The target is the bacterial heat shock protein HspQ: MQQSRAKFGIGQLVRHKLFHYRGVVVDADPVFQGSPEWYEQMAQSQPPKDRPWYHVLVDNADYQTYVAERNLDLDTSGEPINHPAVELLFDDLHEGVYRRQGSIN

The starting binder is a nanobody: EVQLVESGGGLVKPGGSLRLSCAASGFTLSNGYNFWFRQAPGKEREFVSAIAPGDKTDYADSVKGRFTISRDNAKNSLYLQMNSLRAEDTAVYYCVTLVYRRGPVWEYWGQGTLVTVSS

In silico complex, binder last:
Amino acid sequence: MQQSRAKFGIGQLVRHKLFHYRGVVVDADPVFQGSPEWYEQMAQSQPPKDRPWYHVLVDNADYQTYVAERNLDLDTSGEPINHPAVELLFDDLHEGVYRRQGSIN
Amino acid sequence: EVQLVESGGGLVKPGGSLRLSCAASGFTLSNGYNFWFRQAPGKEREFVSAIAPGDKTDYADSVKGRFTISRDNAKNSLYLQMNSLRAEDTAVYYCVTLVYRRGPVWEYWGQGTLVTVSS
């Protein structure tokens, strides 16, 4: 199977196409890395496993989700993500992208 | 055991109103995102509305201004007030929730309640 390059980077604001929640990308896998059991139960749309999957901090929640690239769009609102881990992982939000903590100033 | 039970569907004339209810058990609704989805005959399930843990709401463009999602935390219940109903609103309506448990987030779907909008 061929892999494609990830569409979203760490710090990017995203929106789930089906559930409409917003979030911020904190990590990306080039292909699906979850369990087969989880995929069968939770990935109802059967998104491709051979494309990128993202770890997303969910706005207005304290958990994260694991989401196939096909199920995400860019979030164009520019609004901050309300999640307790954001302050631990990121500095400021600029033009829809959070800057990671510890990056060169 | 997580359960979602919808009720309140029925037959209504165009321009009428209905209020859908969803009773949740086995978890607390306000700890996660709660949704209404619908599926018209021959179509895929579509997003109708969402309410976040902090009570922010969102709506599909096709229902904005006509439908209102709400949650009663004391009754652990989700509601959809549907006003100015149109024939195109005819569908099975589903209560959906995303529940965080140890490990991954889980989707739970109710069995659905039928809304028919017809003269």

Residues are numbered sequentially along each chain, not by an antibody scheme. All structures and binding changes here are computational predictions, not observations.

The site is rich in aromatic residues. HspQ's Phe19 is surrounded by the binder's Phe35, Phe37, Phe47, Leu98 and Glu107. The binder's CDR1 also touches HspQ's Tyr21 and Val58, while CDR3 reaches the target's Tyr63 and a helix bearing Trp38, Gln41 and Met42. CDR2 meets a more polar patch of HspQ: Arg15, His20 and Asn60.

Each design makes one substitution in the incumbent, the best binder so far, and is compared with it.

## Design 1: position 56

Arginine goes in place of Lys56, a CDR2 residue with no steady target contact. In the prediction, this variant seems to bind less strongly than the incumbent. It has no reliable pose, so contacts cannot explain why a substitution that keeps the charge fares worse.

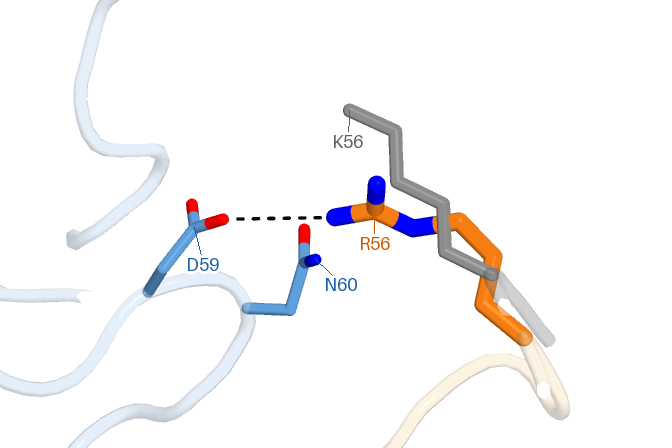
Arginine (orange) in place of Lys56 (gray), with target Asp59 and Asn60 (blue). Throughout, dashed lines are the polar contacts of just the one model drawn; the text follows the consensus of the predictions, so the two can differ.

## Design 2: position 58

Tyrosine goes in place of Asp58 in CDR2, which forms a salt bridge with HspQ's Arg15 and a hydrogen bond with its His20. As modelled, the nanobody may well bind less avidly. No dependable pose emerges, but a plausible cause is that bulky, neutral tyrosine cannot pair charges with the arginine.

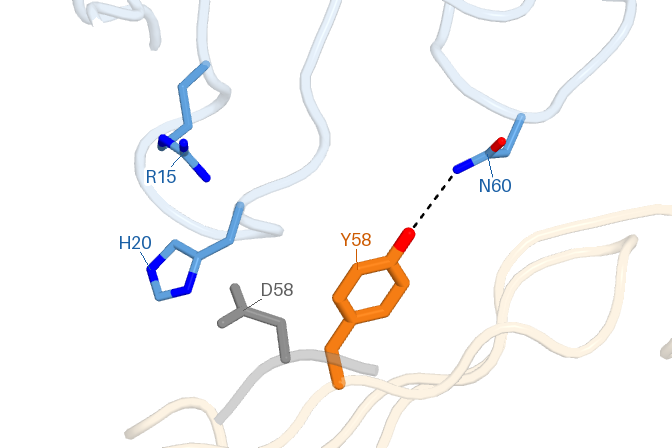
Tyrosine in place of Asp58, with target Arg15, His20 and Asn60.

## Design 3: position 33

Threonine goes in place of Tyr33 in CDR1, which rests against HspQ's Tyr21 and Val58 and hydrogen-bonds to its Asp59 backbone. This binder is predicted to grip the target far worse. Its placement is uncertain, though threonine is probably too short to fill the space of the ring.

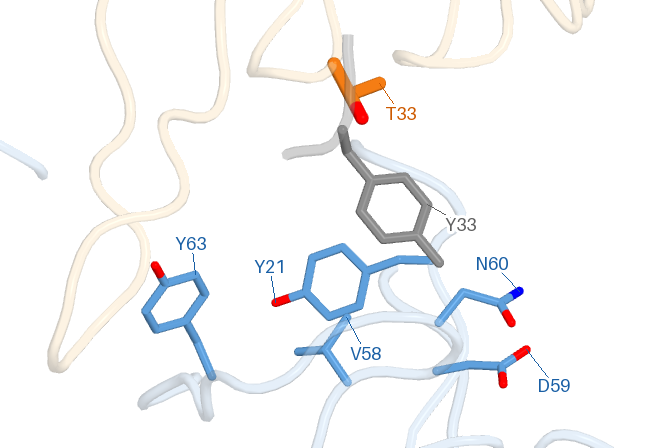
Threonine in place of Tyr33, with target Tyr21, Val58, Asp59 and Tyr63.

## Design 4: position 106

Isoleucine goes in place of Trp106 in CDR3, which lies against Gln41 and Met42 of the target helix. Predicted binding is greatly impaired, and no convincing pose results. Isoleucine branches close to the backbone and may fit poorly where a flat ring lay.

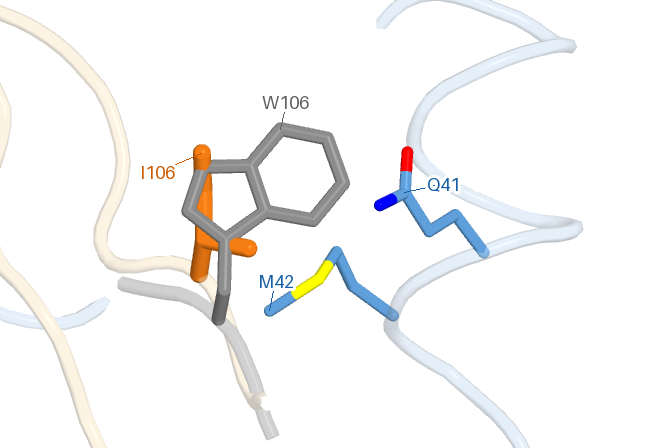
Isoleucine in place of Trp106, with target Gln41 and Met42.

## Design 5: position 54

Serine goes in place of Gly54, a CDR2 residue without a lasting target contact. The prediction flags this design as probably tighter, and it becomes the incumbent.

Ser54 nestles against HspQ's Asn60 and hydrogen-bonds to that residue's backbone through both its own backbone and its hydroxyl. The binder's Ala52 now touches Asn60 too, its Pro53 shifts from there to target Ala61, and its Tyr33 gains a backbone hydrogen bond with target Tyr63. Better anchoring of this target loop apparently outweighs the loss of binder Asp58's bonds to HspQ's Arg15 and His20.

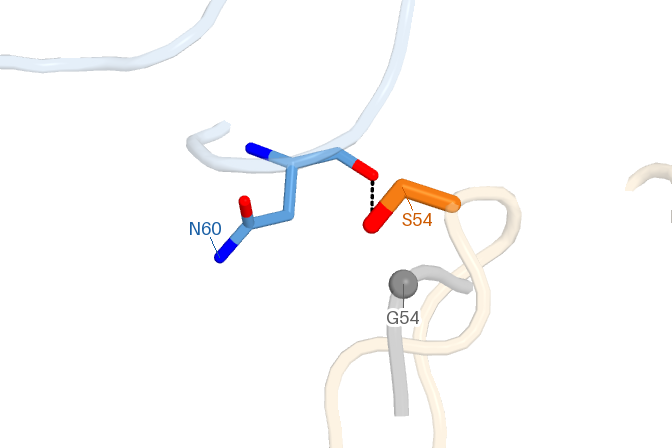
Serine in place of Gly54, with target Asn60.

## Design 6: position 106

Phenylalanine goes in place of Trp106, which now touches HspQ's Trp38, Gln41 and Met42. The target is predicted to be engaged about as well as by the incumbent, so tryptophan stays. The smaller ring loses Met42 but still meets Trp38 and Gln41, which appears to suffice.

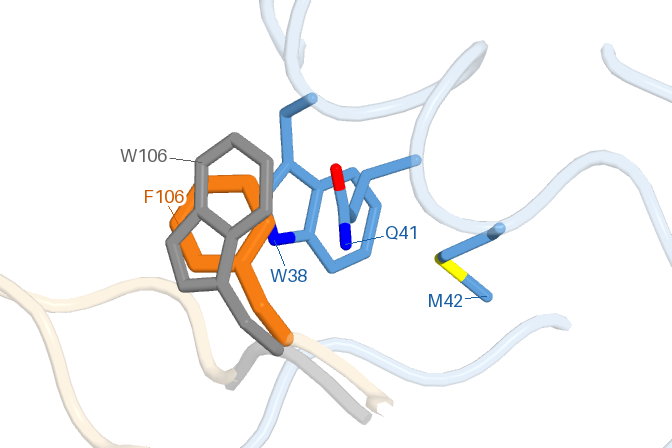
Phenylalanine in place of Trp106, with target Trp38, Gln41 and Met42.

## Design 7: position 100

Arginine goes in place of Tyr100, a CDR3 residue that leans on HspQ's Tyr63. By computation, this variant seems to bind more strongly, and the substitution is carried forward.

Arg100 keeps the Tyr63 contact, while binder Tyr33 loses its hydrogen bond to the target's Asp59 backbone. Arginine can lie favorably against an aromatic ring, but the contacts do not establish why it gains here.

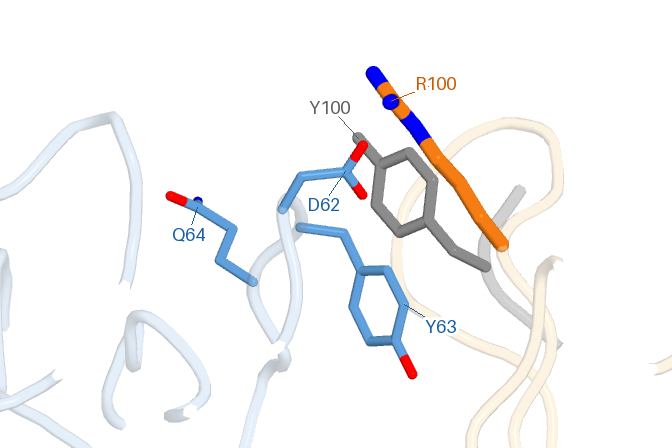
Arginine in place of Tyr100, with target Asp62, Tyr63 and Gln64.

## Design 8: position 106

Glutamate goes in place of Trp106, which covers HspQ's Trp38, Gln41 and Met42. According to the prediction, the nanobody may well bind just as before, and the incumbent stands. Glu106 touches only Met42, suggesting that a ring is dispensable here.

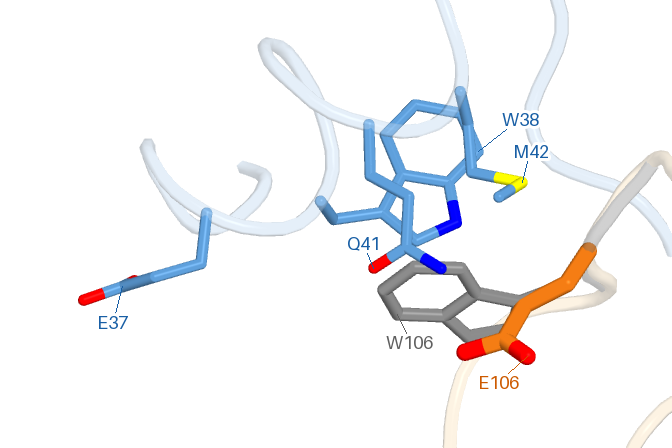
Glutamate in place of Trp106, with target Glu37, Trp38, Gln41 and Met42.

## Design 9: position 31

Arginine goes in place of Asn31, a CDR1 residue that only grazes HspQ's Tyr63. This binder is predicted to grip the target better and takes over as incumbent. Arg31 also just brushes Tyr63, so direct contacts leave the gain unexplained. Longer-range attraction to acidic target residues such as Asp62 is one possibility.

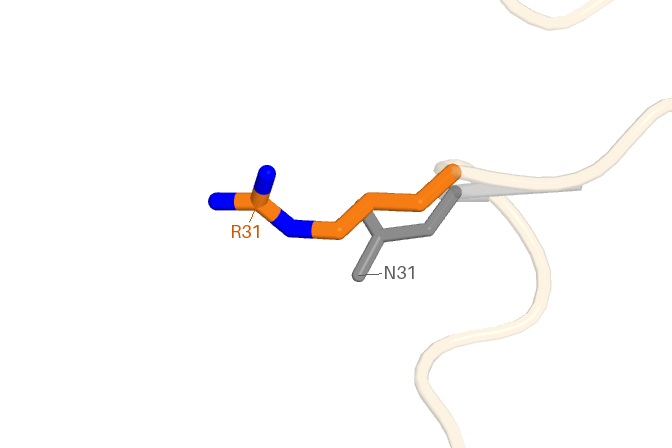
Arginine in place of Asn31, with no target residue close enough to draw.

## Design 10: position 55

Glycine goes in place of Asp55 in CDR2, which has no consistent target contact. Computed binding is preserved, and aspartate stays. Glycine makes no steady contact either, and a new salt bridge between binder Arg31 and target Asp62 brings no evident net benefit.

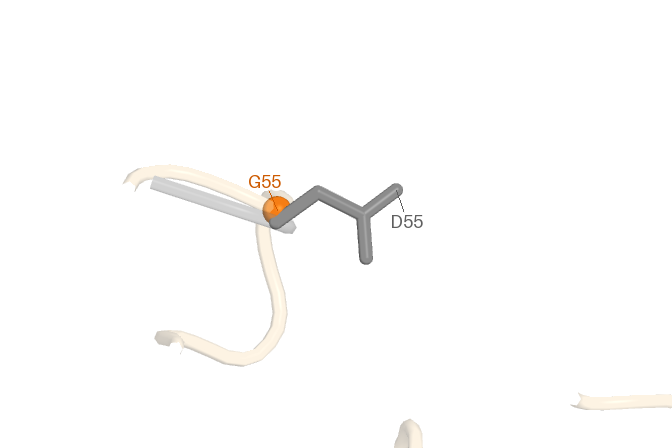
Glycine in place of Asp55, with no target residue near enough to show.

## Design 11: position 29

Valine goes in place of Leu29, a CDR1 residue with no steady hold on HspQ. The prediction marks it as probably indistinguishable from the incumbent, which remains. Valine also stays off the target, so this modest change presumably leaves the interface alone.

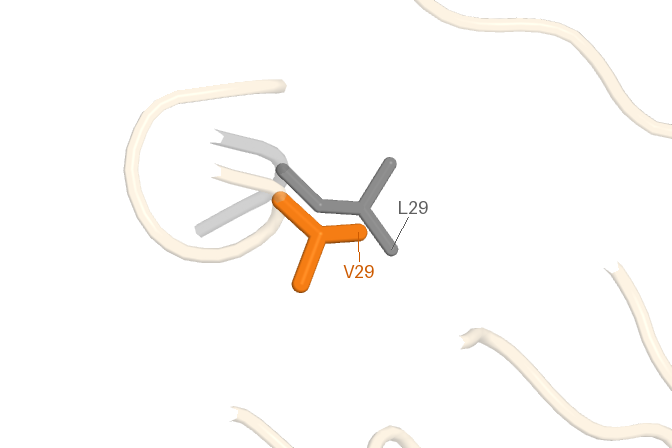
Valine in place of Leu29, with no target residue within drawing distance.

## Design 12: position 98

Tryptophan goes in place of Leu98 in CDR3, which fits against HspQ's Phe19 and Tyr21 and makes a backbone hydrogen bond with its Tyr63. The target is predicted to be engaged far worse than by the incumbent.

Trp98 touches HspQ's Phe19, Tyr21, Val58, Tyr63 and Thr65, and new contacts appear elsewhere. Yet the backbone bond disappears, as do binder Ser54's hydrogen bonds to target Asn60 and binder Ala52's contact with it. The large ring probably wedges the partners into a different fit, so more contact need not mean a better interface.

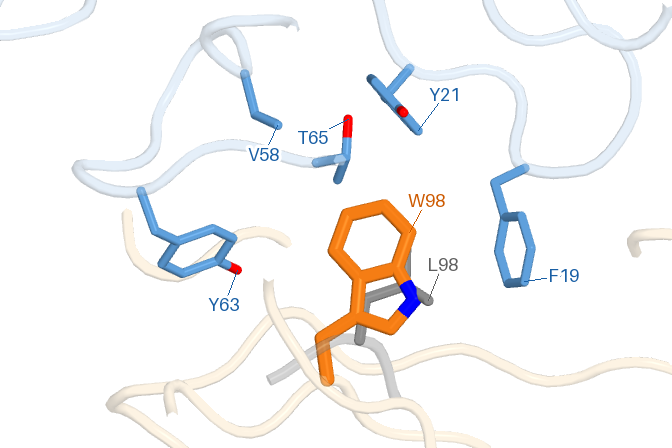
Tryptophan in place of Leu98, with target Phe19, Tyr21, Val58, Tyr63 and Thr65.

## Design 13: position 32

Serine goes in place of Gly32 in CDR1, which skims HspQ's Tyr63. As modelled, this variant seems to bind less strongly than the incumbent.

Serine makes the same faint contact. Gains elsewhere include a salt bridge from binder Arg100 to target Asp62, but binder Leu98 loses its backbone hydrogen bond with Tyr63. Glycine may permit a loop shape that serine disturbs.

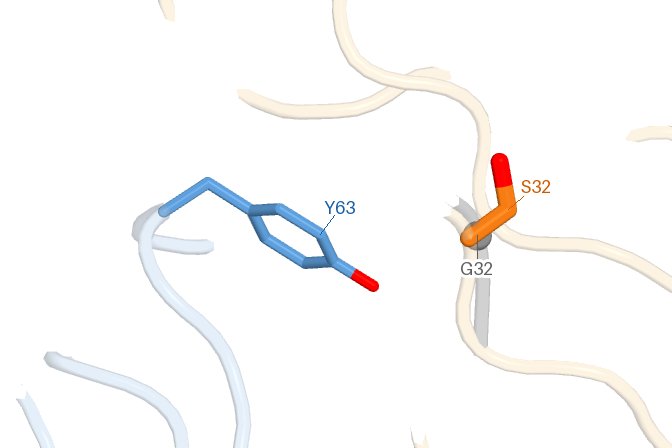
Serine in place of Gly32, with target Tyr63.

## Design 14: position 54

Arginine goes in place of Ser54, which touches and hydrogen-bonds to HspQ's Asn60. The computed result is that the nanobody may well bind as before, so serine stays. Arg54 keeps the packing and the backbone-to-backbone bond, and a new hydrogen bond to target Asn82 perhaps makes up for the missing hydroxyl.

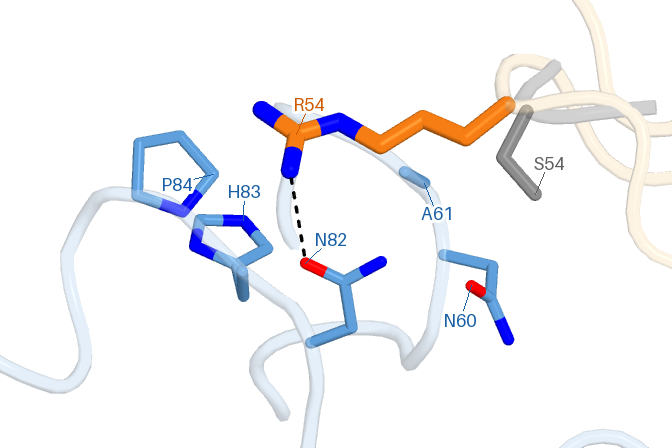
Arginine in place of Ser54, with target Asn60, Ala61 and Asn82.

## Design 15: position 106

Histidine goes in place of Trp106, which in this incumbent meets HspQ's Trp38 and Gln41. This binder is expected to grip the target worse.

His106 touches only target Met42, but so does the tolerated glutamate, so that alone is no explanation. The accompanying loss of contact between binder Arg100 and target Tyr63 hints at a wider disturbance of CDR3.

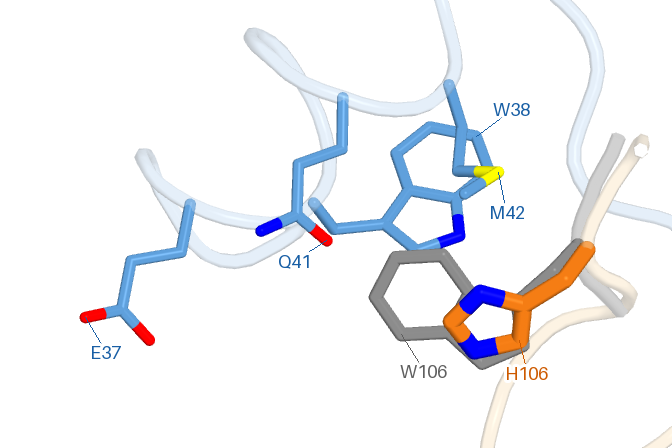
Histidine in place of Trp106, with target Glu37, Trp38, Gln41 and Met42.

## Design 16: position 54

Aspartate goes in place of Ser54, the hydrogen-bonding partner of HspQ's Asn60. Modelled binding is severely impaired.

Asp54 still touches Asn60 but no longer bonds to it. Although hydrogen bonds form elsewhere, binder Ala52 leaves Asn60 and binder Leu98 loses its backbone bond with target Tyr63. Since serine and arginine both suit this position, negative charge may be unwelcome beside a target loop carrying Asp59 and Asp62.

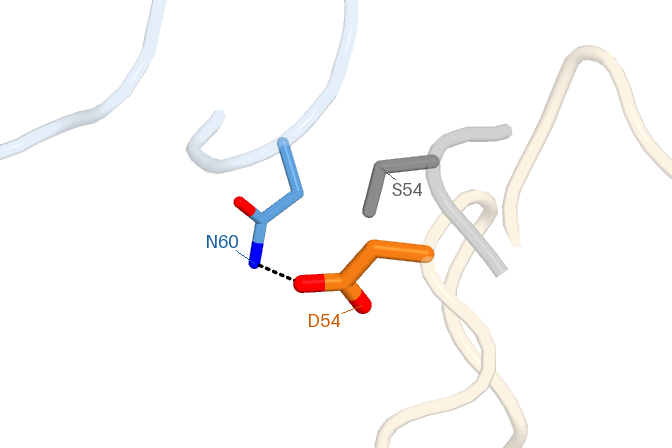
Aspartate in place of Ser54, with target Asn60.

## Design 17: position 99

Isoleucine goes in place of Val99, a CDR3 residue lacking stable target contact. The prediction flags this design as probably no different from the incumbent, which is kept. Isoleucine finds no steady partner either, so its extra carbon likely adds nothing to the interface.

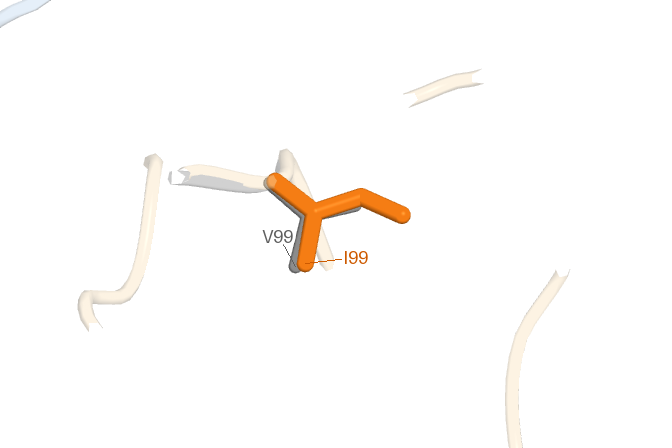
Isoleucine in place of Val99, with no target residue close enough to appear.

## Design 18: position 100

Glutamate goes in place of Arg100, which lies against HspQ's Tyr63. The target is predicted to be engaged about equally well, and arginine stays. Glu100 keeps the contact despite the reversed charge, which suggests that a long, flexible side chain matters more here than a positive one.

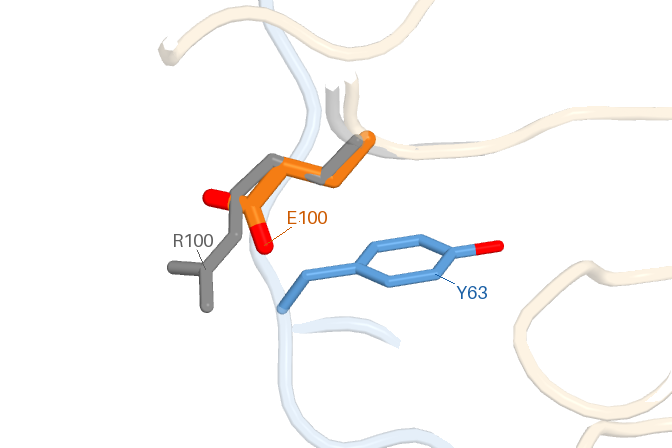
Glutamate in place of Arg100, with target Tyr63.

## Design 19: position 33

Isoleucine goes in place of Tyr33, which touches HspQ's Tyr21 and Val58 and makes a backbone hydrogen bond with its Tyr63. In the prediction, this variant seems to bind less strongly than the incumbent.

Ile33 keeps the backbone bond and the Tyr21 contact, and it now leans on Tyr63, but it loses Val58. As with threonine, the shorter side chain probably lacks tyrosine's reach.

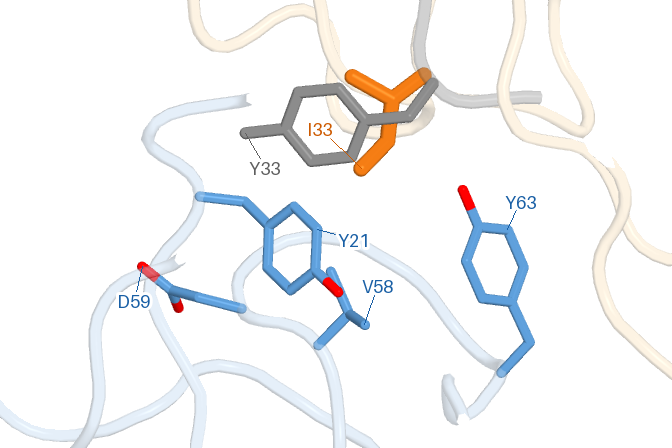
Isoleucine in place of Tyr33, with target Tyr21, Val58, Asp59 and Tyr63.

## The final binder and what HspQ favors

The best binder overall is design 9: EVQLVESGGGLVKPGGSLRLSCAASGFTLSRGYNFWFRQAPGKEREFVSAIAPSDKTDYADSVKGRFTISRDNAKNSLYLQMNSLRAEDTAVYYCVTLVRRRGPVWEYWGQGTLVTVSS

It carries serine in place of Gly54, arginine in place of Tyr100 and arginine in place of Asn31. It is predicted to bind far better than the start, with a confidently modelled interface.

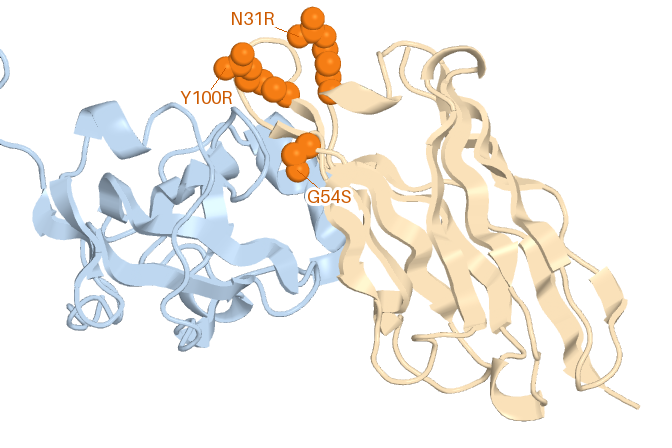
The final complex, with HspQ in pale blue, the binder in pale orange and the side chains that differ from the start as orange spheres.

The predictions favor a closely fitted hydrophobic center. The binder's Phe35, Phe37 and Phe47, never varied here, gather with its Leu98 around HspQ's Phe19. Binder position 98 prefers leucine to bulky tryptophan, while position 33 prefers tyrosine, spanning target Tyr21 and Val58, to shorter branched residues.

Around that center, they favor backbone hydrogen bonds with HspQ's Asn60 and Tyr63. Serine or arginine at binder position 54 supports the link to Asn60, and aspartate there is best avoided. The binder also does better keeping Gly32, Lys56 and Asp58. In the final complex, its Lys56 touches target Asn60 and its Asp58 again pairs with target Arg15.

Elsewhere on the binder, the predictions favor arginine at 31 and a long, flexible side chain of either charge at 100. Position 106 accepts tryptophan, phenylalanine or glutamate, but fares worse with histidine or isoleucine. Mild changes away from the interface offer little, and added contacts are disfavored when they cost the backbone bonds to the target's Asn60 and Tyr63.